# Antibody Fv variants against a TerB family protein

The starting design was an antibody Fv directed at a TerB family tellurite resistance protein from Bacteroidales. All structures and binding effects were computed, not measured, and could be mistaken.

Target sequence: MKVNFDKTFKDCFGNEVVNDKTGKATNIAESLCMVIFNLNSMGGVPLPPDKKYALHKICQKIACSPGEVELTTEEGTLLKEIAAEAYSCGAYGQVADIIENNV

Starting design: VH: QVQLVQSGAEVKKPGASVKVSCKASGYLFIQYFTNWMRQAPGQGLEWMGWIYSVDNDTTYADKFQGRVTFTLDTSISTAYMELSRLRSDDTAVYYCARYGQENMFSSTGLDIWGQGTLVTVSS VL: DVVMTQSPLSLPVTLGQPASISCRSSQSLVDKFGRNKLHWYLQKPGQSPQLLIYLASNRFSGVPDRFSGSGSGTDFTLKISRVEAEDVGVYYCMQSIGDDDTFGQGTKLEIK

Folding the sequences together gives this model.
Amino acid sequence: MKVNFDKTFKDCFGNEVVNDKTGKATNIAESLCMVIFNLNSMGGVPLPPDKKYALHKICQKIACSPGEVELTTEEGTLLKEIAAEAYSCGAYGQVADIIENNV
Amino acid sequence: QVQLVQSGAEVKKPGASVKVSCKASGYLFIQYFTNWMRQAPGQGLEWMGWIYSVDNDTTYADKFQGRVTFTLDTSISTAYMELSRLRSDDTAVYYCARYGQENMFSSTGLDIWGQGTLVTVSS
Amino acid sequence: DVVMTQSPLSLPVTLGQPASISCRSSQSLVDKFGRNKLHWYLQKPGQSPQLLIYLASNRFSGVPDRFSGSGSGTDFTLKISRVEAEDVGVYYCMQSIGDDDTFGQGTKLEIK
């Protein structure tokens, strides 16, 4: 599947959301890459080496591809799991919609 | 469990610098702000600023602008505060704390605090 | 800068009696979503501060229900319905609406 994470998070009214302390928008691709790069555990359980490596490969795809990246179904599922760990409802939903191509 | 653990007490001469570390565990460090506060003996709390790991954005309270530097090492979930050109009135307990969050865009109060680091500046 | 003013600065209280601490700001603490960006902390003797109340009125997890926060805009109150020995310490309000966060001076609660 081809997906594009080079977007900023939006609020529930469709406007670009900014952090209330920094005043800056957050790029979804950059946020995902930073989350993946620093991730050691999920649900309180240390990540096994094969998941760490799979996440590394996904991070490389996102960081090295302007705009669209190609993901397998398994990679998309793993990203949604990571997003569920890292993000609140509104942010998770936007990441999940991008992966699922929901309109 | 969610916690912040700070480096040990320091004794410094006037004019020196001090670097205090603050190691986070139990939460996704790069999604949160790390704030620094200090408390001189017998005095109230004083906010020094924050650092946000997502984009390395920082804010320093006006009083400390030019003397304080916040840095991160996200690979070990650790924040650092360096205060330079120390004076005797910089003697205080220094705290790190994170903002709590309603979501990744909206901060609440300082919900997790480190144990504090005593910095004594004396000749 | 947003100036935070607490009163009283010293609060002797009899065990089992109510206590009330006032916090006033030099400007409104209401954000564009109607939230009051004011928080209350307790620093027990020899300890780090701990969060009691966030966004004016929300009790933080594990905080006893005898603590309550109220107020809006520039005037805020922390109430303790029945003071217990473990409530001794210094109470701080803090605003987080401005570019710089600021604390009140602190209110020292003691059992008389």

Residues were numbered sequentially along each chain. The Fv surrounded the target loop spanning V17 to K24. Heavy-chain F33, W50, Y52 and Y99 lined this loop, while light-chain K37 and D101 formed salt bridges with target D20 and K21, respectively. Heavy-chain L28 and I30 rested on neighbouring target helices. Each design was built on the template, the best design so far, initially the starting Fv.

## The loop around target K21

Design 1 combined heavy-chain D57W with light-chain S96W. The aspartate had formed a salt bridge with target K24, and the serine a backbone hydrogen bond to target K21. Compared with the template, the pair was predicted to reduce affinity sharply. No reliable pose emerged; two bulky indoles may have crowded the loop.

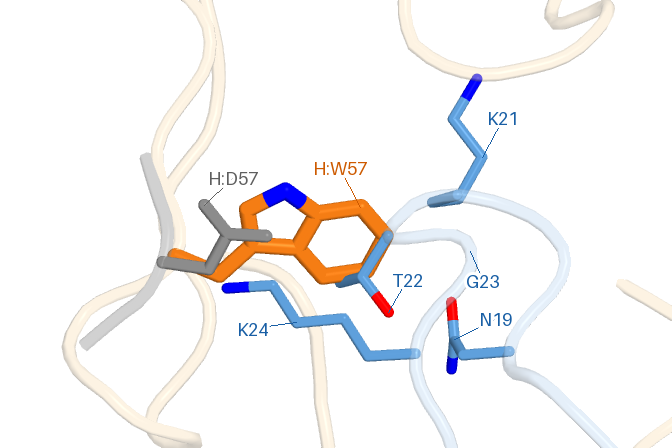
Heavy-chain D57W laid onto the template's pose near target K21, T22 and K24, with the old side chain gray, the new one orange and target residues blue. Each close-up shows one of several predicted models, with close polar atoms joined by dashes; some don't hold up in repeat predictions, and the text doesn't count them.

Design 2 paired heavy-chain F33Y, at a ring lying against target N19, K21 and T22, with light-chain K37V, at the partner of target D20. The edits produced much looser predicted binding. The complex could not be modelled confidently, and the effects of the added hydroxyl and the branched valine were inseparable.

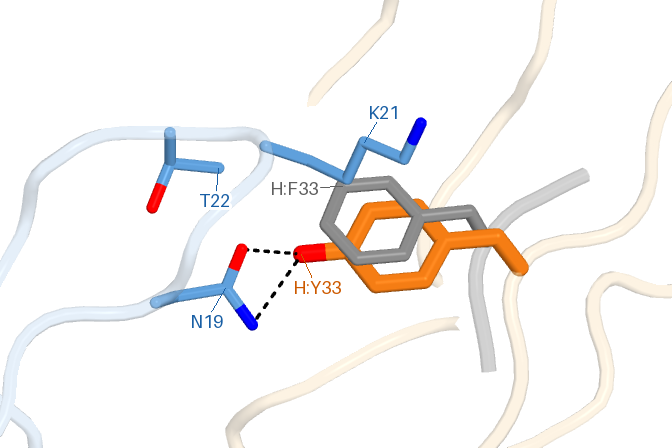
Heavy-chain F33Y beside target N19, K21 and T22.

Design 3 carried heavy-chain L28K/Y52F, changing residues that had touched target A86 and T22, respectively. This variant was dropped, as it was expected to bind worse. Its placement was uncertain, but either a charge at a nonpolar contact or loss of the tyrosine hydroxyl could have contributed.

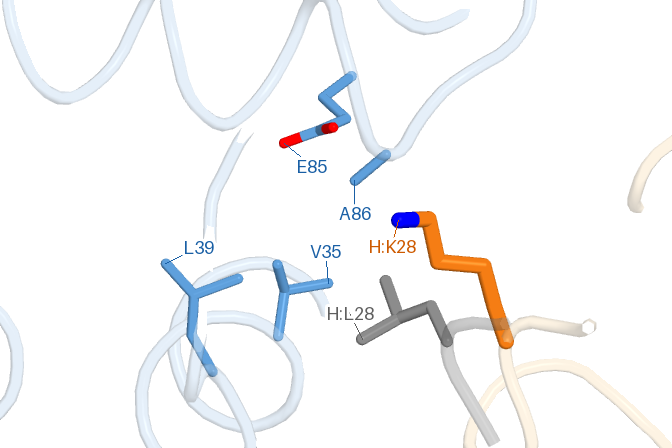
Heavy-chain L28K near target V35, L39, E85 and A86.

Design 4 isolated light-chain S96W, at the serine whose backbone bonded to target K21. Computed affinity stood far below that of the template. No dependable pose was found. Although the original bond used the backbone, a large side chain may have displaced it, and this edit alone could have accounted for design 1.

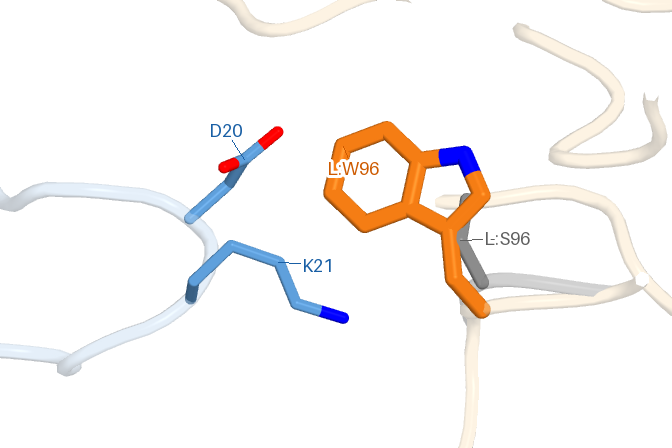
Light-chain S96W laid onto the template's pose beside target D20 and K21.

Design 5 introduced heavy-chain F33Y/Y52E, altering two rings that both met target T22. Adopting these edits would, by prediction, have caused a large loss of binding. The binding geometry was unresolved. F33Y was shared with design 2, suggesting that its hydroxyl fitted poorly, though it was never tested alone.

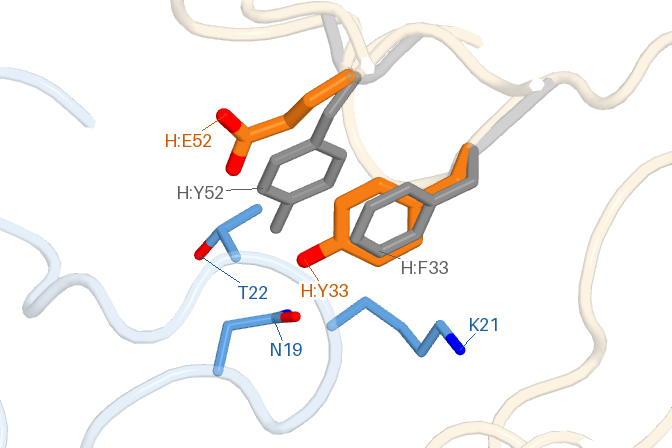
Heavy-chain F33Y/Y52E laid onto the template's pose by target N19, K21 and T22.

Design 6 joined heavy-chain D57L, at the salt bridge to target K24, with light-chain G98K, at a glycine that grazed target K21. The pair was predicted to roughly preserve affinity, and the template was retained. The leucine lay against target T22 and K24, and the new lysine's backbone hydrogen-bonded to target K21. The salt bridge therefore appeared dispensable, or was offset by these contacts.

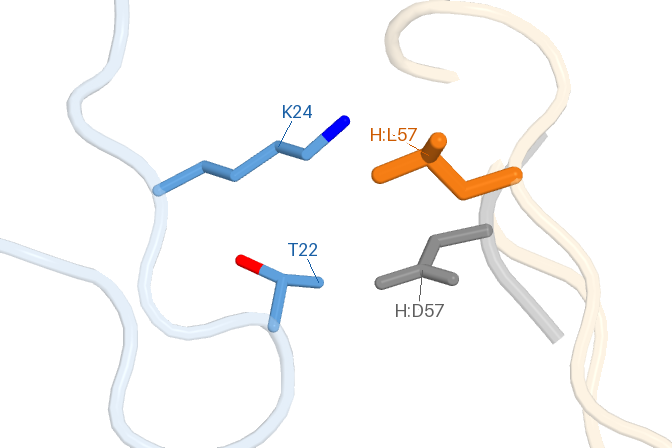
Heavy-chain D57L beside target T22 and K24.

## The nonpolar patches at target F9 and M34

Design 7 made heavy-chain F105I in CDR-H3, where the phenylalanine had covered target F9 and V17 and shared a backbone hydrogen bond with target D20. The edit produced looser modelled binding. No trustworthy pose resulted; a smaller, branched side chain probably could not replace the flat ring.

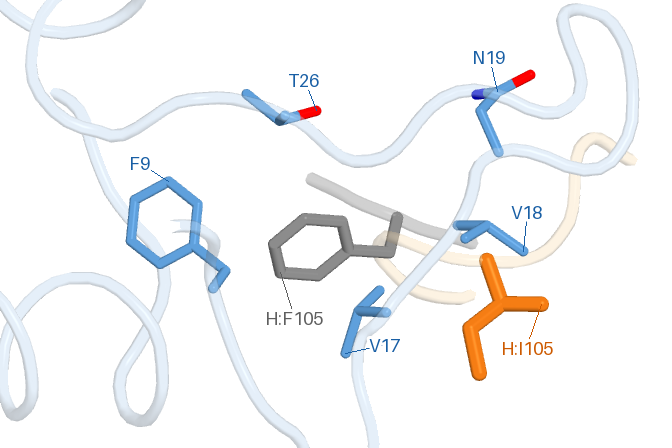
Heavy-chain F105I among target F9, V17, V18, N19 and T26.

Design 8 made heavy-chain I30F in CDR-H1, where the isoleucine had rested on target M34, V35 and N38. This variant was predicted to bind better and was kept as the template. The phenylalanine contacted the same residues, so its broader ring presumably covered this largely nonpolar helix face more fully.

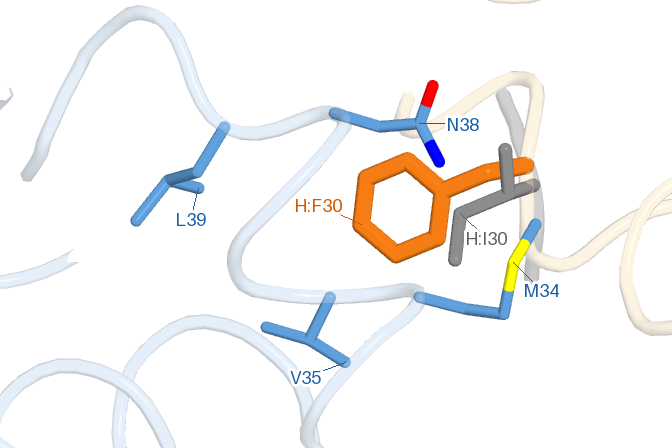
Heavy-chain I30F beside target M34, V35, N38 and L39.

Design 9 carried heavy-chain F33W/F105I. In the template, the first ring met target N19, K21 and T22, and the second target F9, V17 and V18. Predicted affinity fell far below the template's. The Fv could not be placed with confidence. F105I had already been unfavorable alone, and the larger indole may have added crowding.

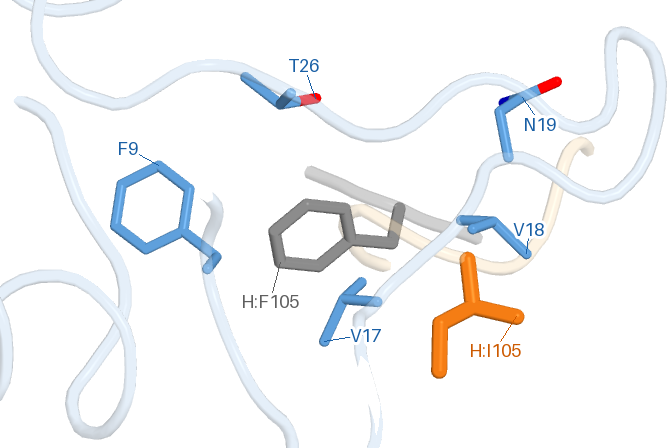
Heavy-chain F105I near target F9, V17 and V18.

## The charged loop residues and the edge at target A86

Design 10 tested light-chain K37N at the salt bridge to target D20. Taking on this edit would have left computed binding about unchanged, and it was not carried forward. The asparagine made no stable target contact. Hydrogen bonds from heavy-chain Y99 to target K21 and heavy-chain S106 to target D20 also disappeared, as did the contact of heavy-chain F105 with target V18. The contacts did not explain this tolerance, but loss of the salt bridge alone seemed unlikely to account for design 2.

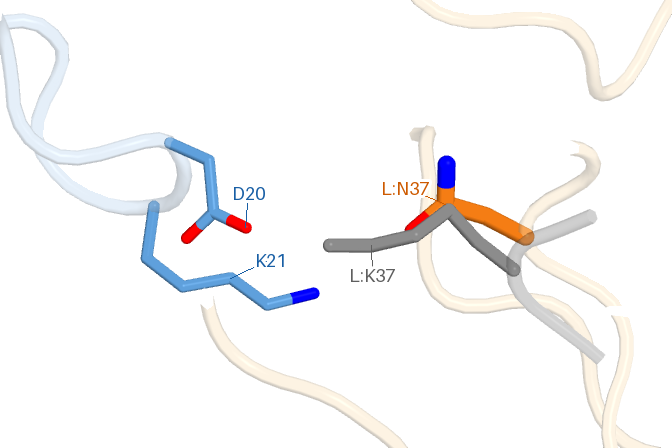
Light-chain K37N near target D20 and K21.

Design 11 carried heavy-chain L28V/N103I; the leucine had leaned on target A86, while the asparagine only brushed target S88. The pair was predicted to reduce affinity greatly. No convincing pose was obtained. Valine may have been too short to reach the helix, or isoleucine may have disturbed CDR-H3.

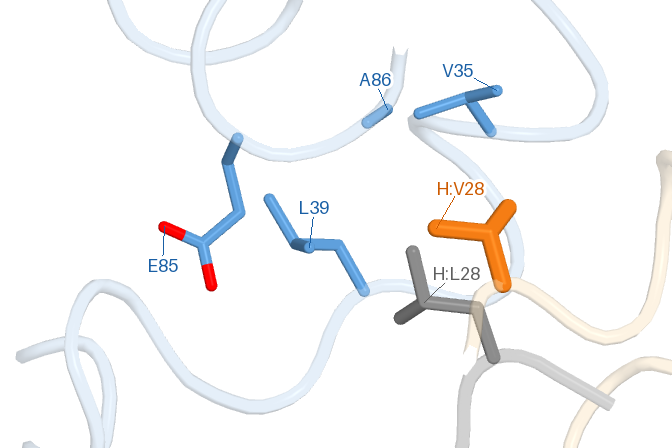
Heavy-chain L28V near target V35, L39, E85 and A86.

Design 12 introduced heavy-chain D57Y/Y99Q. The aspartate had paired with target K24, and the original tyrosine had flanked and hydrogen-bonded to target K21. The edits produced looser predicted binding. Heavy-chain Y57 met target T22, but Q99 scarcely reached target K21. Heavy-chain W50 and Y52 lost contact with target T22, and heavy-chain T74 lost its hydrogen bond to target N38, although heavy-chain S107 gained one to target D20. Removing one ring, adding the other, or both may have shifted the loop's seating.

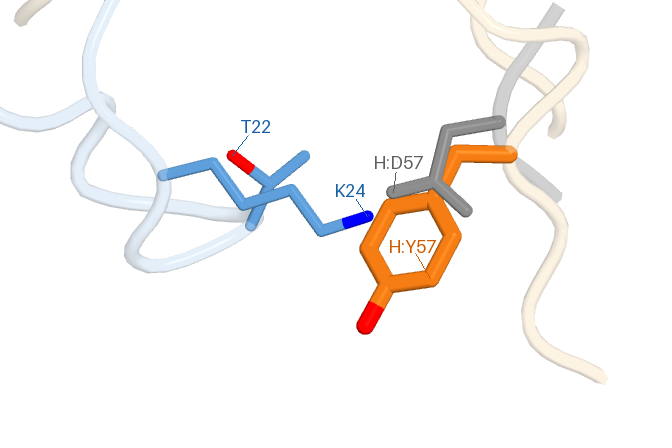
Heavy-chain D57Y beside target T22 and K24.

## The surface between target S31 and Y87

Design 13 carried heavy-chain Q31M/V54L. The glutamine had hydrogen-bonded to the backbone of target A86, and the valine had just reached target M34. This variant was expected to bind far better and became the template. The methionine settled against target Y87 and the leucine lightly touched target S31 and M34, while heavy-chain S106 lost its bond to target D20. Added nonpolar contact plausibly outweighed the lost hydrogen bonds, though neither edit could be credited separately.

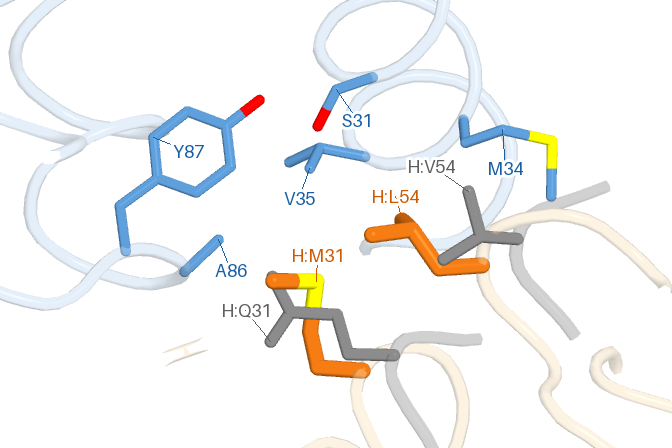
Heavy-chain Q31M/V54L with target S31, M34, V35, A86 and Y87.

Design 14 made heavy-chain S53P/D55G in CDR-H2, at residues in marginal contact with target M34 and K24, respectively. Computed affinity stood above that of the template, which this design replaced. The proline still only skimmed target M34 and the glycine had no persistent contact, but heavy-chain S106 regained its bond to target D20. The direct contacts explained little; rigid proline and flexible glycine may together have favored a better-fitting turn.

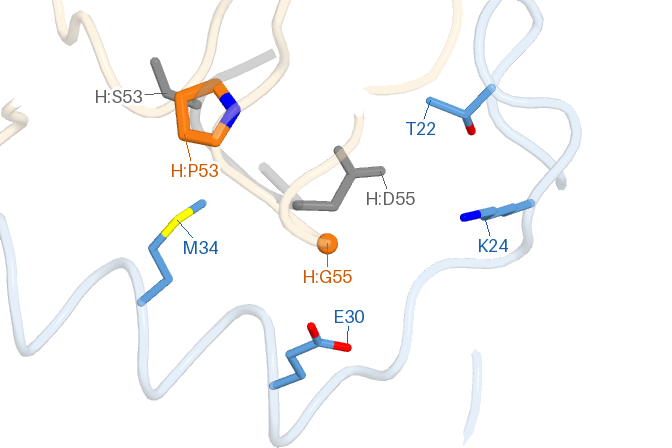
Heavy-chain S53P/D55G near target T22, K24, E30 and M34.

Design 15 introduced heavy-chain L54Y/M104R. The leucine now sat against target S31 and M34; the methionine lay on target Y87 and A91, its backbone bonded to target N19. Accepting the pair would have brought a large predicted loss of binding. The tyrosine contacted target T26, E30 and M34 and hydrogen-bonded to target E30 and the N27 backbone, while heavy-chain L28 reached target E85. The arginine bonded to target S31 and kept Y87 but lost A91 and N19. Burying charge or added bulk may have cost more than the new bonds returned.

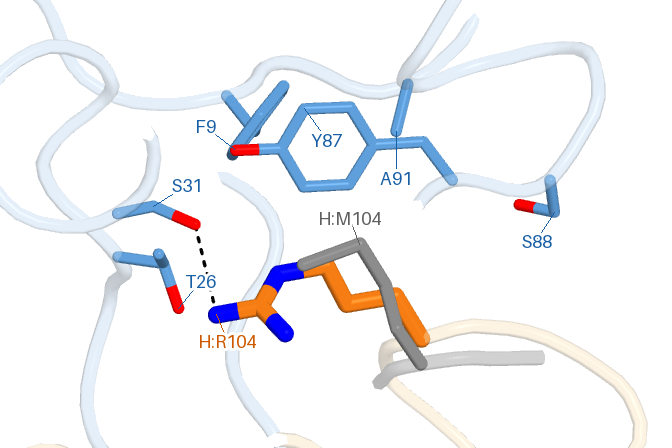
Heavy-chain M104R among target F9, T26, S31, Y87, S88 and A91.

## The whole interface

Design 14 was the best overall, carrying heavy-chain I30F/Q31M/S53P/V54L/D55G. Its interface was modelled confidently, and it was predicted to bind far better than the starting Fv.

Final design: VH: QVQLVQSGAEVKKPGASVKVSCKASGYLFFMYFTNWMRQAPGQGLEWMGWIYPLGNDTTYADKFQGRVTFTLDTSISTAYMELSRLRSDDTAVYYCARYGQENMFSSTGLDIWGQGTLVTVSS VL: DVVMTQSPLSLPVTLGQPASISCRSSQSLVDKFGRNKLHWYLQKPGQSPQLLIYLASNRFSGVPDRFSGSGSGTDFTLKISRVEAEDVGVYYCMQSIGDDDTFGQGTKLEIK

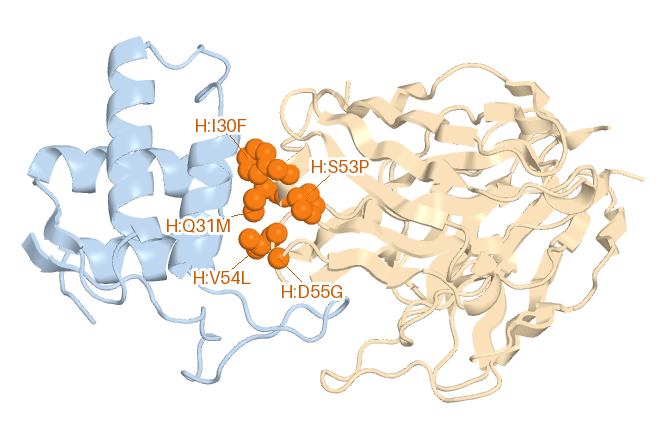
The final complex, with the target pale blue, the binder pale orange and side chains that differ from the start as orange spheres.

The predictions favored a binder that enclosed target K21 and T22 with aromatic residues (heavy-chain F33, W50, Y52 and Y99), with small light-chain S96 and acidic light-chain D101 alongside. On the adjoining surfaces they favored hydrophobic heavy-chain residues: phenylalanine at 30 and 105, each supported by a single edit, and L28, M31, L54 and M104, supported only by paired edits. Heavy-chain P53 and G55 were favored together.

The salt bridges from light-chain K37 and heavy-chain D57 appeared replaceable. The clearest edits to avoid were light-chain S96W and heavy-chain F105I. With less certainty, the predictions also disfavored enlarging heavy-chain F33, removing the ring of heavy-chain Y99, or placing charge at heavy-chain positions 28, 52 and 104.